The starting design is an 86-residue minibinder that rests against pyridoxal kinase from Pasteurellaceae mainly through its first and fourth helices and its N-terminal loop.

Target sequence: MKNVLSIQSHVVYGFAGNKSATFPMQLLGVDVWALNTVQFSNHTQYGKWTGMVIPQEQIREIVTGLDNIEKLQECDALLSGYLGSPEQVDQILYTLEQIKNTTQMQFIYAIL

Starting binder: QYYSNPADYFGLGAIELAILFAAKDGDDEGEELAEEAREALRDIEKTGKLTPEDEEIFRKALSRIADPKNVDELIKLMKRYVKYFQ

A model of the two together, with the target as the first chain:
Amino acid sequence: MKNVLSIQSHVVYGFAGNKSATFPMQLLGVDVWALNTVQFSNHTQYGKWTGMVIPQEQIREIVTGLDNIEKLQECDALLSGYLGSPEQVDQILYTLEQIKNTTQMQFIYAIL
Amino acid sequence: QYYSNPADYFGLGAIELAILFAAKDGDDEGEELAEEAREALRDIEKTGKLTPEDEEIFRKALSRIADPKNVDELIKLMKRYVKYFQ
Repeated sequence: MKNVLSIQSHVVYGFAGNKSATFPMQLLGVDVWALNTVQFSNHTQYGKWTGMVIPQEQIREIVTGLDNIEKLQECDALLSGYLGSPEQVDQILYTLEQIKNTTQMQFIYAIL
Repeated sequence: QYYSNPADYFGLGAIELAILFAAKDGDDEGEELAEEAREALRDIEKTGKLTPEDEEIFRKALSRIADPKNVDELIKLMKRYVKYFQ
């Protein structure tokens, strides 16, 4: 079974990010480690939405938490959505480096 | 400012990743199918439709990595997602 760290949005209504991706991956036998970057009412192409952006440091802190329990090394791939923020790109790149430092020959990586 | 990408709307990135897992196992045929699936995903993003031709491409690729029953459910789900955003 493949383990995927999925760093994407979450919407309450509709299908976007982790909300739309998790079930398909489960049907394919993938264990999804969903890390949400926002909690929004809906995707932003409606032109209006409410909710919160998860604090920027949380991506690093969650990854650190996974490493602290010795599970980060079991991550086979990183899946990321495009959010248009250089700050979030930097955090995703940092996360990728941390995974590579803890897994040698099992890492498979994709960026959307 | 955006916190989601249109490509995320259909969960298609998850399907693409699963197909890439198949290709990563050193399967040359799987790699070719993954490339065809990526092209079909771009067509769906542009047109907002899942054509019978695109469906067949996905079915071939998914059948390498999933039980036939789950492939049927994935295709049904993709059709629902695509119709939702029309």

All structures and outcomes here are computed, so each verdict reflects a predicted interface and no measured affinity.

Binder helix 1 runs from the target's Ser20 and Ala21 to a strand surface formed by Lys2, Val4, Ala77 and Leu79. Helix 4 follows the target's Leu27, Pro24 and Phe23 toward Phe15 and His43, while helix 3 leans on target Leu28. Each round edits the parent sequence, meaning the best design so far.

Round 1 tries L74F+Y81V in helix 4. Leu74 rests on target Pro24, Leu27 and Leu28, while Tyr81 meets target Phe15 and hydrogen-bonds to the Ser20 backbone. Predicted binding is essentially unchanged, and the parent sequence stays. Phe74 lets go of target Leu27, and Val81 keeps only target Phe15. New contacts from binder Ala66 and Glu73 may offset the losses.

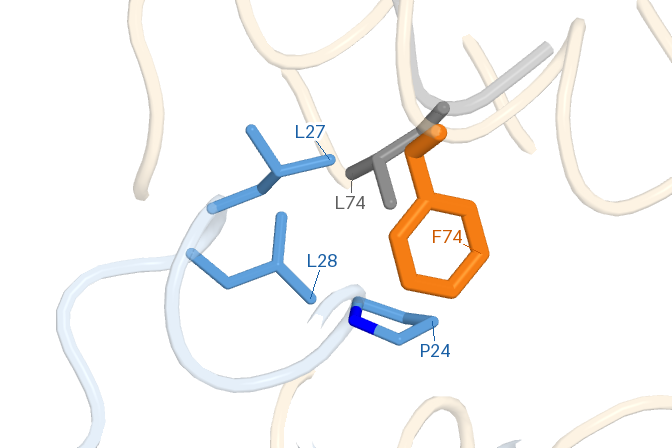
L74F beside target Pro24, Leu27 and Leu28, with the old side chain gray, the new one orange and target residues blue. Here and below, any dashes link polar atoms that lie close in one sampled model; the text goes by what most predictions agree on, which may be fewer bonds.

Round 2 makes Y2V+N5F in the N-terminal loop, where Tyr2 grazes target Leu83 and Asn5 has no regular partner. The pair is computed to be neutral and is not kept. In a shifted pose, Val2 reaches target Ile108 and Phe5 meets target Tyr109 and Ile111. Binder Asp8 loses its backbone hydrogen bond to target Gly17, perhaps cancelling the gain.

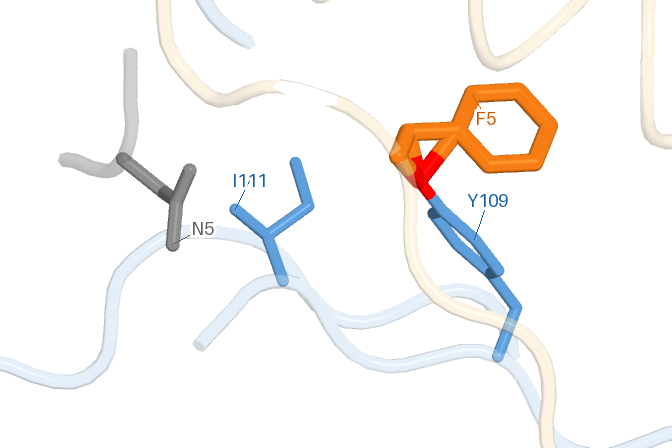
N5F with target Tyr109 and Ile111, the old binder overlaid on the new pose.

Round 3 brings F21L+K24Q to helix 1. Phe21 covers target Lys2, Val4 and Ala77, and Lys24 makes no lasting contact. This is predicted to strengthen binding, and both replacements enter the parent sequence. Leu21 retains target Lys2 and Ala77, while Gln24 brushes target Lys2 and Gln106. Leucine may fit more easily, or removing a positive charge near the target's lysine may help.

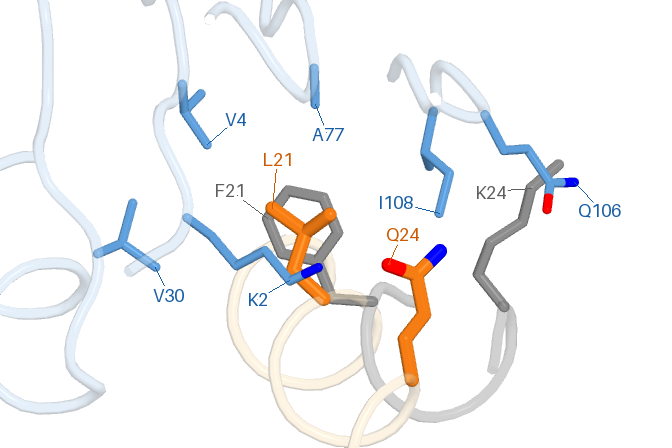
F21L+K24Q among target Lys2, Val4, Ala77, Gln106 and Ile108.

Round 4 tests A7G+F10S. Ala7, in the loop, is free of the target, and Phe10, in helix 1, only skims target Ser20. Predicted binding is improved, and both edits are carried forward. The pose shifts, with Ser10 hydrogen-bonding to target Gln8 and lying against Gly17. Binder Leu20 and Gln24 settle on target Ile108, although binder Tyr9 loses its contacts. A small polar side chain and a more flexible loop may together permit better seating.

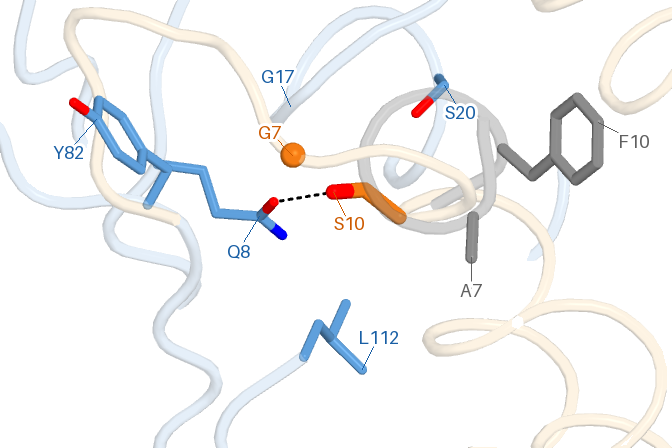
A7G+F10S near target Gln8, Gly17 and Ser20, the old binder overlaid on the new pose.

Round 5 introduces G11D+Y84W. The backbone of Gly11 in helix 1 hydrogen-bonds to target Ser20, and Tyr84 in helix 4 contacts target Gly14, Phe15 and His43, hydrogen-bonding to the histidine. The pair is predicted to destabilize the complex greatly and is dropped. Asp11 bonds to target Ser20 and Ala21, but binder Ser10 disengages and Trp84 keeps only target Phe15. Either larger side chain may crowd a close fit, despite the new hydrogen bonds.

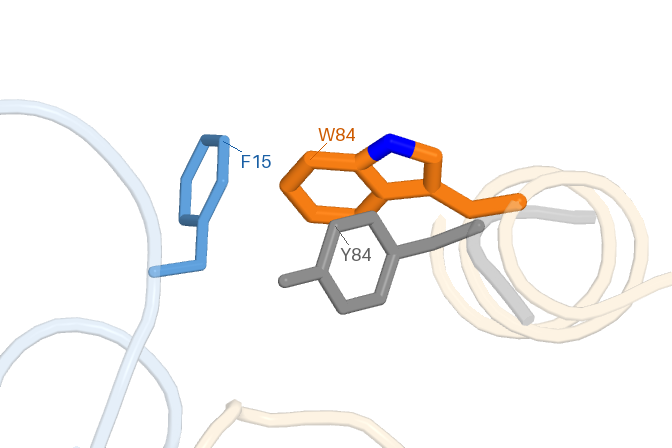
Y84W beside target Phe15, the old binder overlaid on the new pose.

Round 6 applies Y2S+L21A. Tyr2 lightly touches target Gly84, and Leu21 lies on target Lys2, Ala77 and Ile108. The variant is predicted to bind far worse, so the parent sequence stands. Neither new residue holds a contact, the pose moves, and binder Leu17 leaves target Leu79. Alanine is probably too short to cover the strand surface, though the loop edit may contribute.

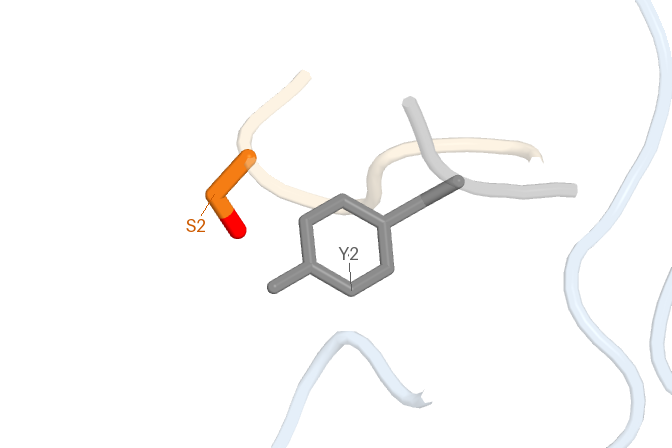
Y2S, the old binder overlaid on the new pose, with no target residue near enough to draw.

Round 7 examines Y2W+R80M. Tyr2 again grazes target Gly84, and Arg80 in helix 4 leans on target Phe15. Predicted binding stays about the same, and neither replacement is adopted. Trp2 gains target Leu83 as binder Asn5 loses target Tyr82. Met80 preserves the contact with target Phe15, suggesting that it needs no positive charge.

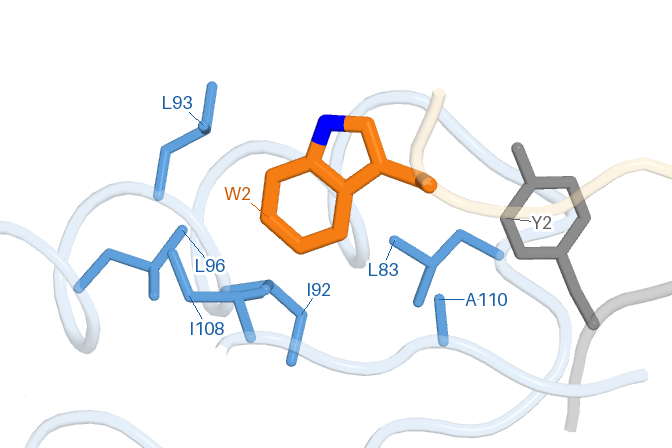
Y2W with target Leu83, Ile92, Leu93 and Leu96, the old binder overlaid on the new pose.

Round 8 places L77W+R80Y in helix 4, where Leu77 sits on target Phe23 and Pro24, and Arg80 on target Phe15. The computed effect is neutral, leaving the parent sequence in place. Trp77 additionally reaches target Phe15 and Ser20, and Tyr80 stays on that phenylalanine. Binder Ser10 and Gly11 lose their hydrogen bonds, so extra packing seems to be traded against polar contacts.

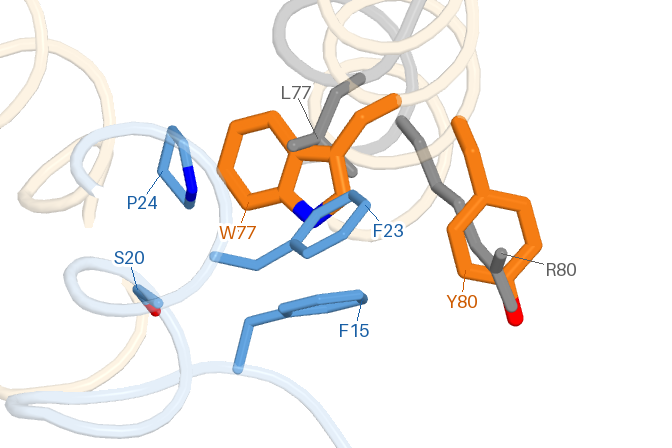
L77W+R80Y against target Phe15, Ser20, Phe23 and Pro24.

Round 9 makes P6T+G13A. Pro6, in the loop, has no steady partner, and Gly13, in helix 1, just reaches target Leu112. The pair is predicted to stabilize the complex and joins the parent sequence. Thr6 remains free, Ala13 rests on target Leu112, and binder Tyr84 regains a hydrogen bond to target Tyr46. Alanine adds a methyl group and favors helices, a plausible explanation, although its effect is not isolated.

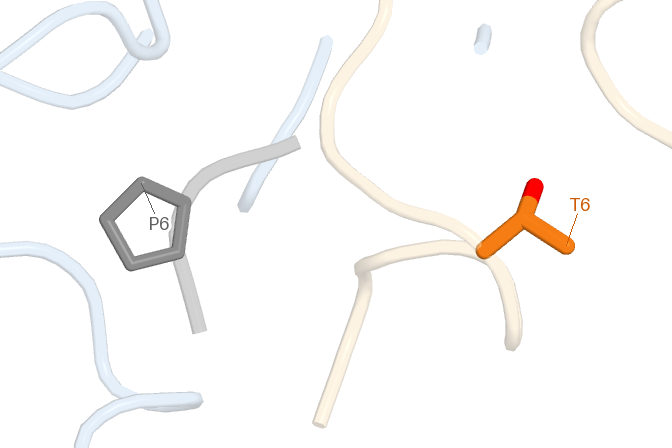
P6T, the old binder overlaid on the new pose, with no target residue in drawing range.

Round 10 combines Y2S+Q24F+L77P+R80Q. Tyr2 now lies along target Tyr82, Leu83 and Gly84, and Gln24 skims target Lys2, Gln106 and Ile108. Leu77 covers target Phe23 and Pro24, and Arg80 target Phe15. Predicted binding is sharply reduced, and the set is discarded. No reliable pose emerges. Proline is a likely culprit, since it lacks the backbone NH needed to continue helix 4.

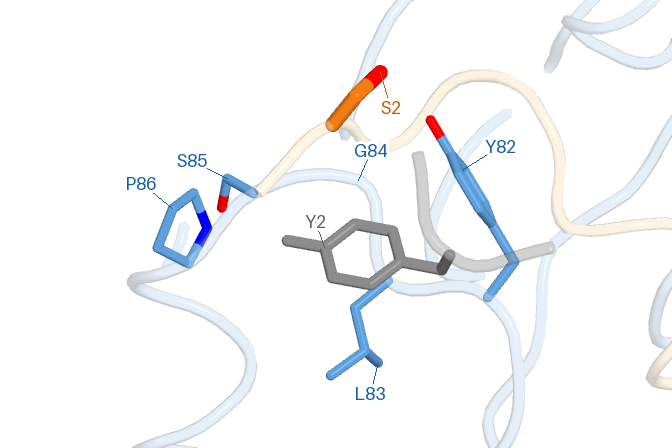
Y2S near target Tyr82, Leu83 and Gly84, the variant placed on the parent's pose.

Round 11 tries Y3N+L77Y. Tyr3, in the loop, touches target Tyr82, and Leu77 touches target Phe23 and Pro24. This is computed to be strongly unfavorable and is not retained. Asn3 has no stable contact. Tyr77 adds target Phe15 and bonds to the Ser20 backbone, while binder Tyr81 loses its own bond there. Competition between these tyrosines, or the loosened loop, may be responsible.

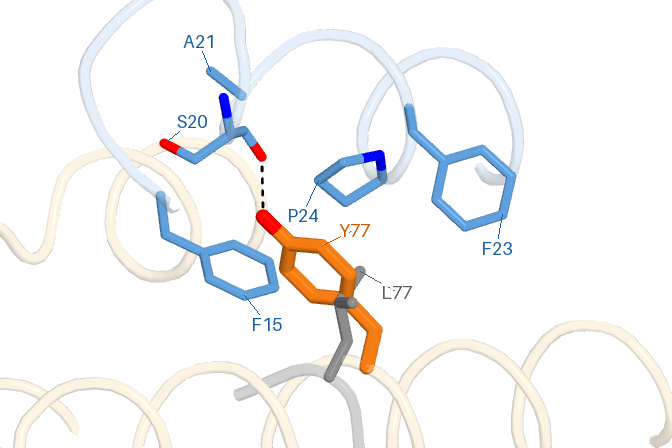
L77Y among target Phe15, Ser20, Ala21, Phe23 and Pro24.

Round 12 tests S4G+A14G. The loop backbone at Ser4 hydrogen-bonds to target Gln45, and Ala14 in helix 1 nestles against target Ala21 and Met25. Predicted binding is about unchanged, so the parent sequence remains. Gly4 detaches, and Gly14 only brushes target Met25 and Leu79. The surrendered contacts appear to contribute little.

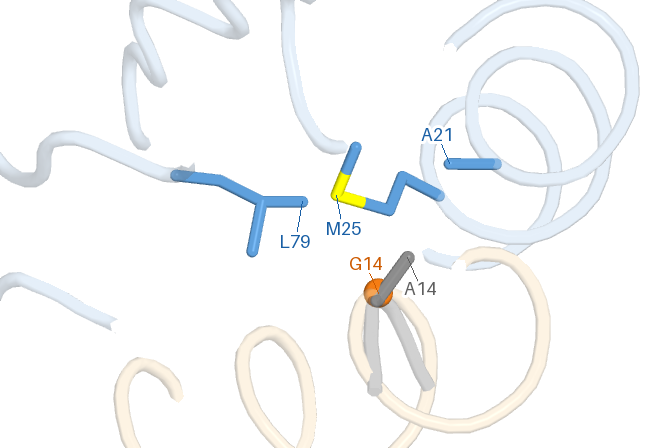
A14G beside target Ala21, Met25 and Leu79.

Round 13 introduces Y3F+D8L+R80Q+Y84E. Tyr3 meets target Tyr82, and Asp8 touches target Ala16 and bonds to the Gly17 backbone. Arg80 and Tyr84 share target Phe15, with Tyr84 also contacting target Tyr13, Gly14, His43 and Tyr46. The set is predicted to weaken binding and is rejected. Phe3 makes only glancing contacts, Leu8 makes none, and Gln80 and Glu84 hold just target Phe15. Losing the aspartate's hydrogen bond and the broad reach of Tyr84 probably matters.

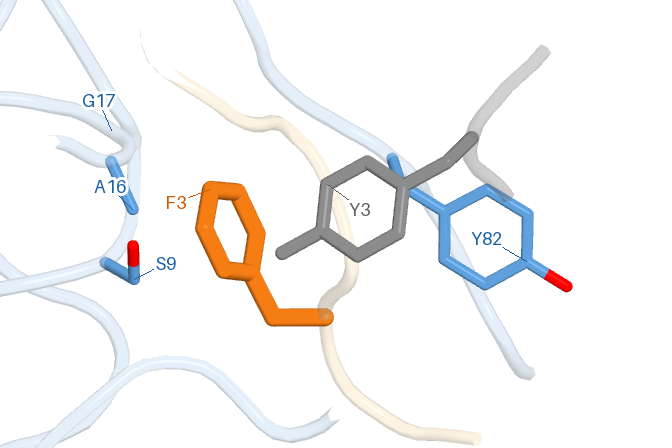
Y3F near target Ser9, Ala16, Gly17 and Tyr82, the old binder overlaid on the new pose.

Round 14 applies Y3I+A14L, with Tyr3 starting on target Tyr82 and Ala14 on target Ala21 and Met25. The variant is predicted to bind much worse and is set aside. It cannot be placed with confidence. Since glycine is tolerated at position 14, leucine may simply be too large for the gap, though Y3I could share the blame.

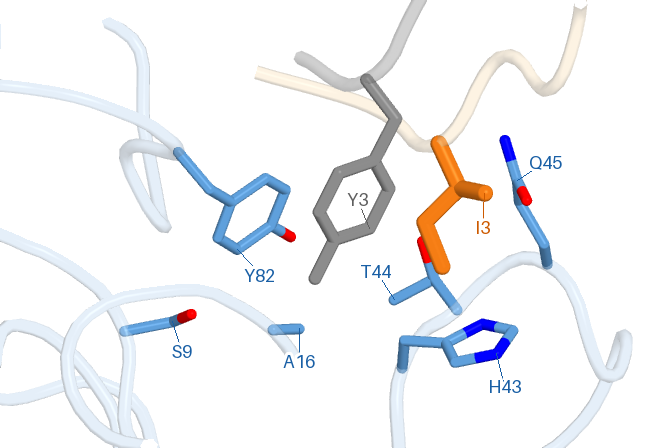
Y3I near target His43, Gln45 and Tyr82, the variant placed on the parent's pose.

Round 15 makes Y3S+D8W+L77P+Y84E. In the loop, Tyr3 contacts target Tyr82, and Asp8 target Ala16 and Gly17. In helix 4, Leu77 covers target Phe23 and Pro24, and Tyr84 the site around target Phe15 and Tyr46. The combination is predicted to destabilize the complex severely and is dropped. With no trustworthy pose, contacts cannot explain this, but a helix-breaking proline is again suspect.

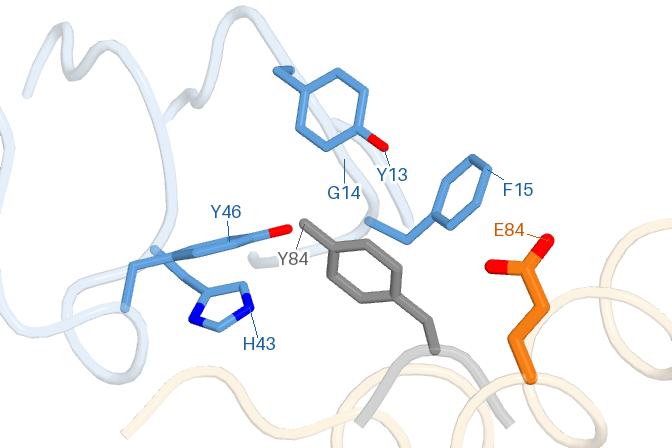
Y84E with target Tyr13, Gly14, Phe15, His43 and Tyr46, the variant placed on the parent's pose.

Round 16 combines Y3N+A14G+N70K+R80L. Tyr3 rests on target Tyr82, and Ala14 on target Ala21 and Met25. In helix 4, Asn70 grazes target Leu27 and Arg80 meets target Phe15. The set is computed to be favorable and becomes the parent sequence. Asn3 and Gly14 make only faint contacts, Lys70 hydrogen-bonds to the target's Leu27 backbone, Leu80 keeps target Phe15, and binder Tyr81 gains target Pro24. Better seating of helix 4 may explain the gain, but no single edit can be credited. The presence of Y3N here points toward L77Y as the trouble in round 11.

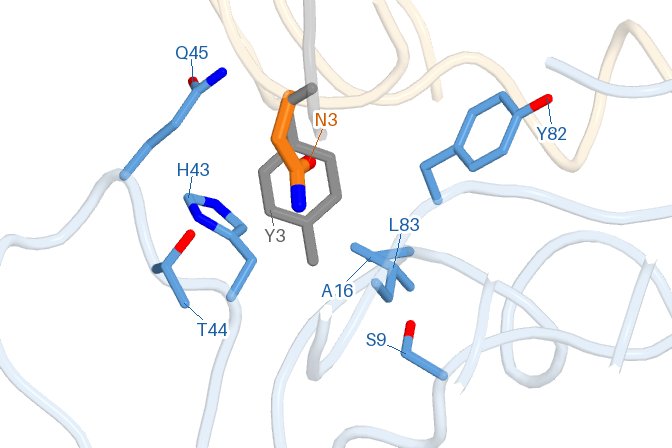
Y3N near target His43, Gln45, Tyr82 and Leu83.

Round 17 examines D25V+F85M. Asp25 in helix 1 forms a salt bridge with target Lys2, and Phe85 in helix 4 lies on target His43. Predicted binding is reduced, and the parent sequence holds. Val25 finds no partner, Met85 keeps target His43, and binder Tyr84 loses its bond to target Tyr46. The missing charge pair is a likely cost, possibly alongside a disturbed helix end.

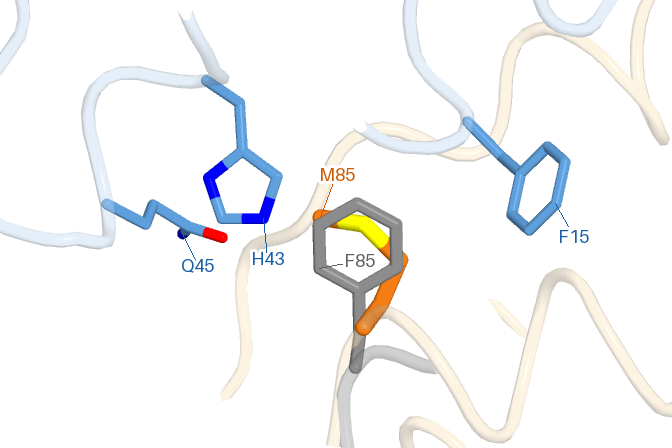
F85M beside target Phe15, His43 and Gln45.

Round 18 tries L74H+L77D. Together, these leucines cover target Phe23, Pro24, Leu27 and Leu28. The replacements are predicted to weaken binding greatly and are not kept. No dependable pose is found, plausibly because burying polar or charged groups on this hydrophobic patch strips away their water without supplying partners.

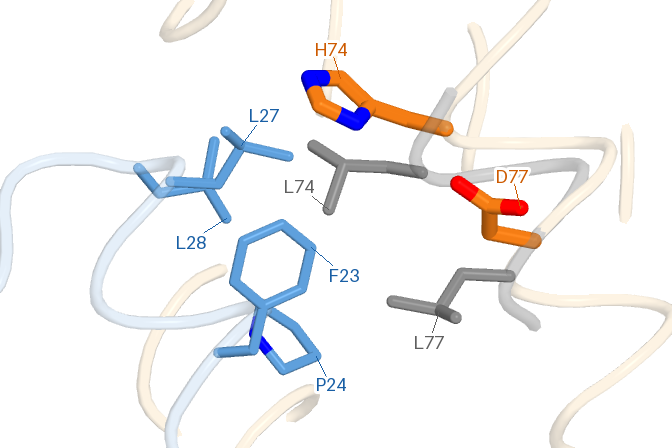
L74H+L77D with target Phe23, Pro24, Leu27 and Leu28, the variant placed on the parent's pose.

Round 19 tests I15Y+L62I+E73L+L80F. Ile15 in helix 1 touches target Pro24, and Leu62 in helix 3 touches target Leu28. In helix 4, Glu73 skims target Leu27 and Leu80 meets target Phe15. The variant is predicted to bind worse and is not adopted. All four positions keep their partners, and Tyr15 adds target Leu28, but the pose shifts. Binder Ala13 exchanges target Leu112 for Tyr109 and Ile111, and binder Leu20 and Gln24 leave target Ile108. Added bulk may push helix 1 out of position.

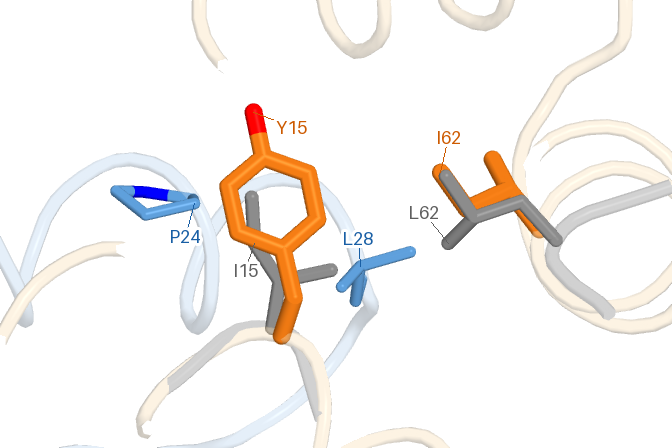
I15Y+L62I against target Pro24 and Leu28.

The best design comes from round 16 and is predicted to bind far better than the start, with a confidently modelled interface. It carries Y3N+P6T+A7G+F10S+G13A+A14G+F21L+K24Q+N70K+R80L.

Final binder: QYNSNTGDYSGLAGIELAILLAAQDGDDEGEELAEEAREALRDIEKTGKLTPEDEEIFRKALSRIADPKKVDELIKLMKLYVKYFQ

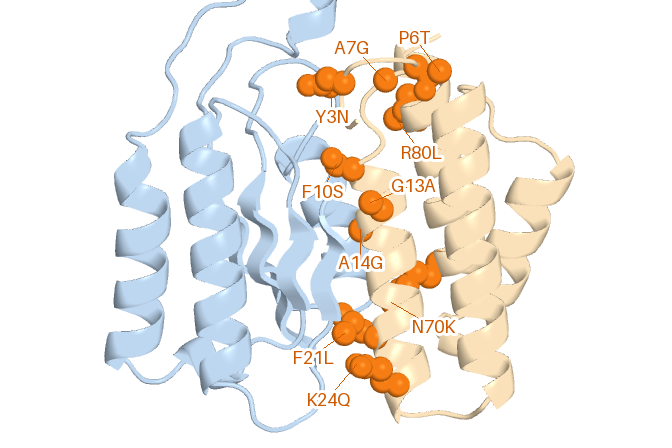
The final complex, with the target pale blue, the binder pale orange and side chains that differ from the start as orange spheres.

For this target, the predictions favor a hydrophobic face on helix 4. Binder Leu74 and Leu77 cover the patch from target Phe23 to Leu28, supported by binder Leu62 and Ile65. Binder Tyr81 and Tyr84 flank target Phe15 and hydrogen-bond to target Ser20 and Tyr46, respectively. Binder position 80 accepts varied side chains, and Lys70 offers a bond to the target backbone.

On helix 1, the predictions favor small residues at positions 10, 11, 13 and 14, including a serine that reaches target Gln8. Leucines at 17, 20 and 21 cover the target's strands. Binder Asp25 pairs with target Lys2, and Asp8 in the binder's loop bonds to target Gly17.

The predictions argue against proline or aspartate at binder position 77, bulk at 11, 14 or 15, shortening Leu21, and giving up Asp8, Asp25 or Tyr84. Each caution is inferred from combined edits. Extra contacts alone do not ensure better predicted binding, so a replacement should be judged by what it displaces as well as what it adds.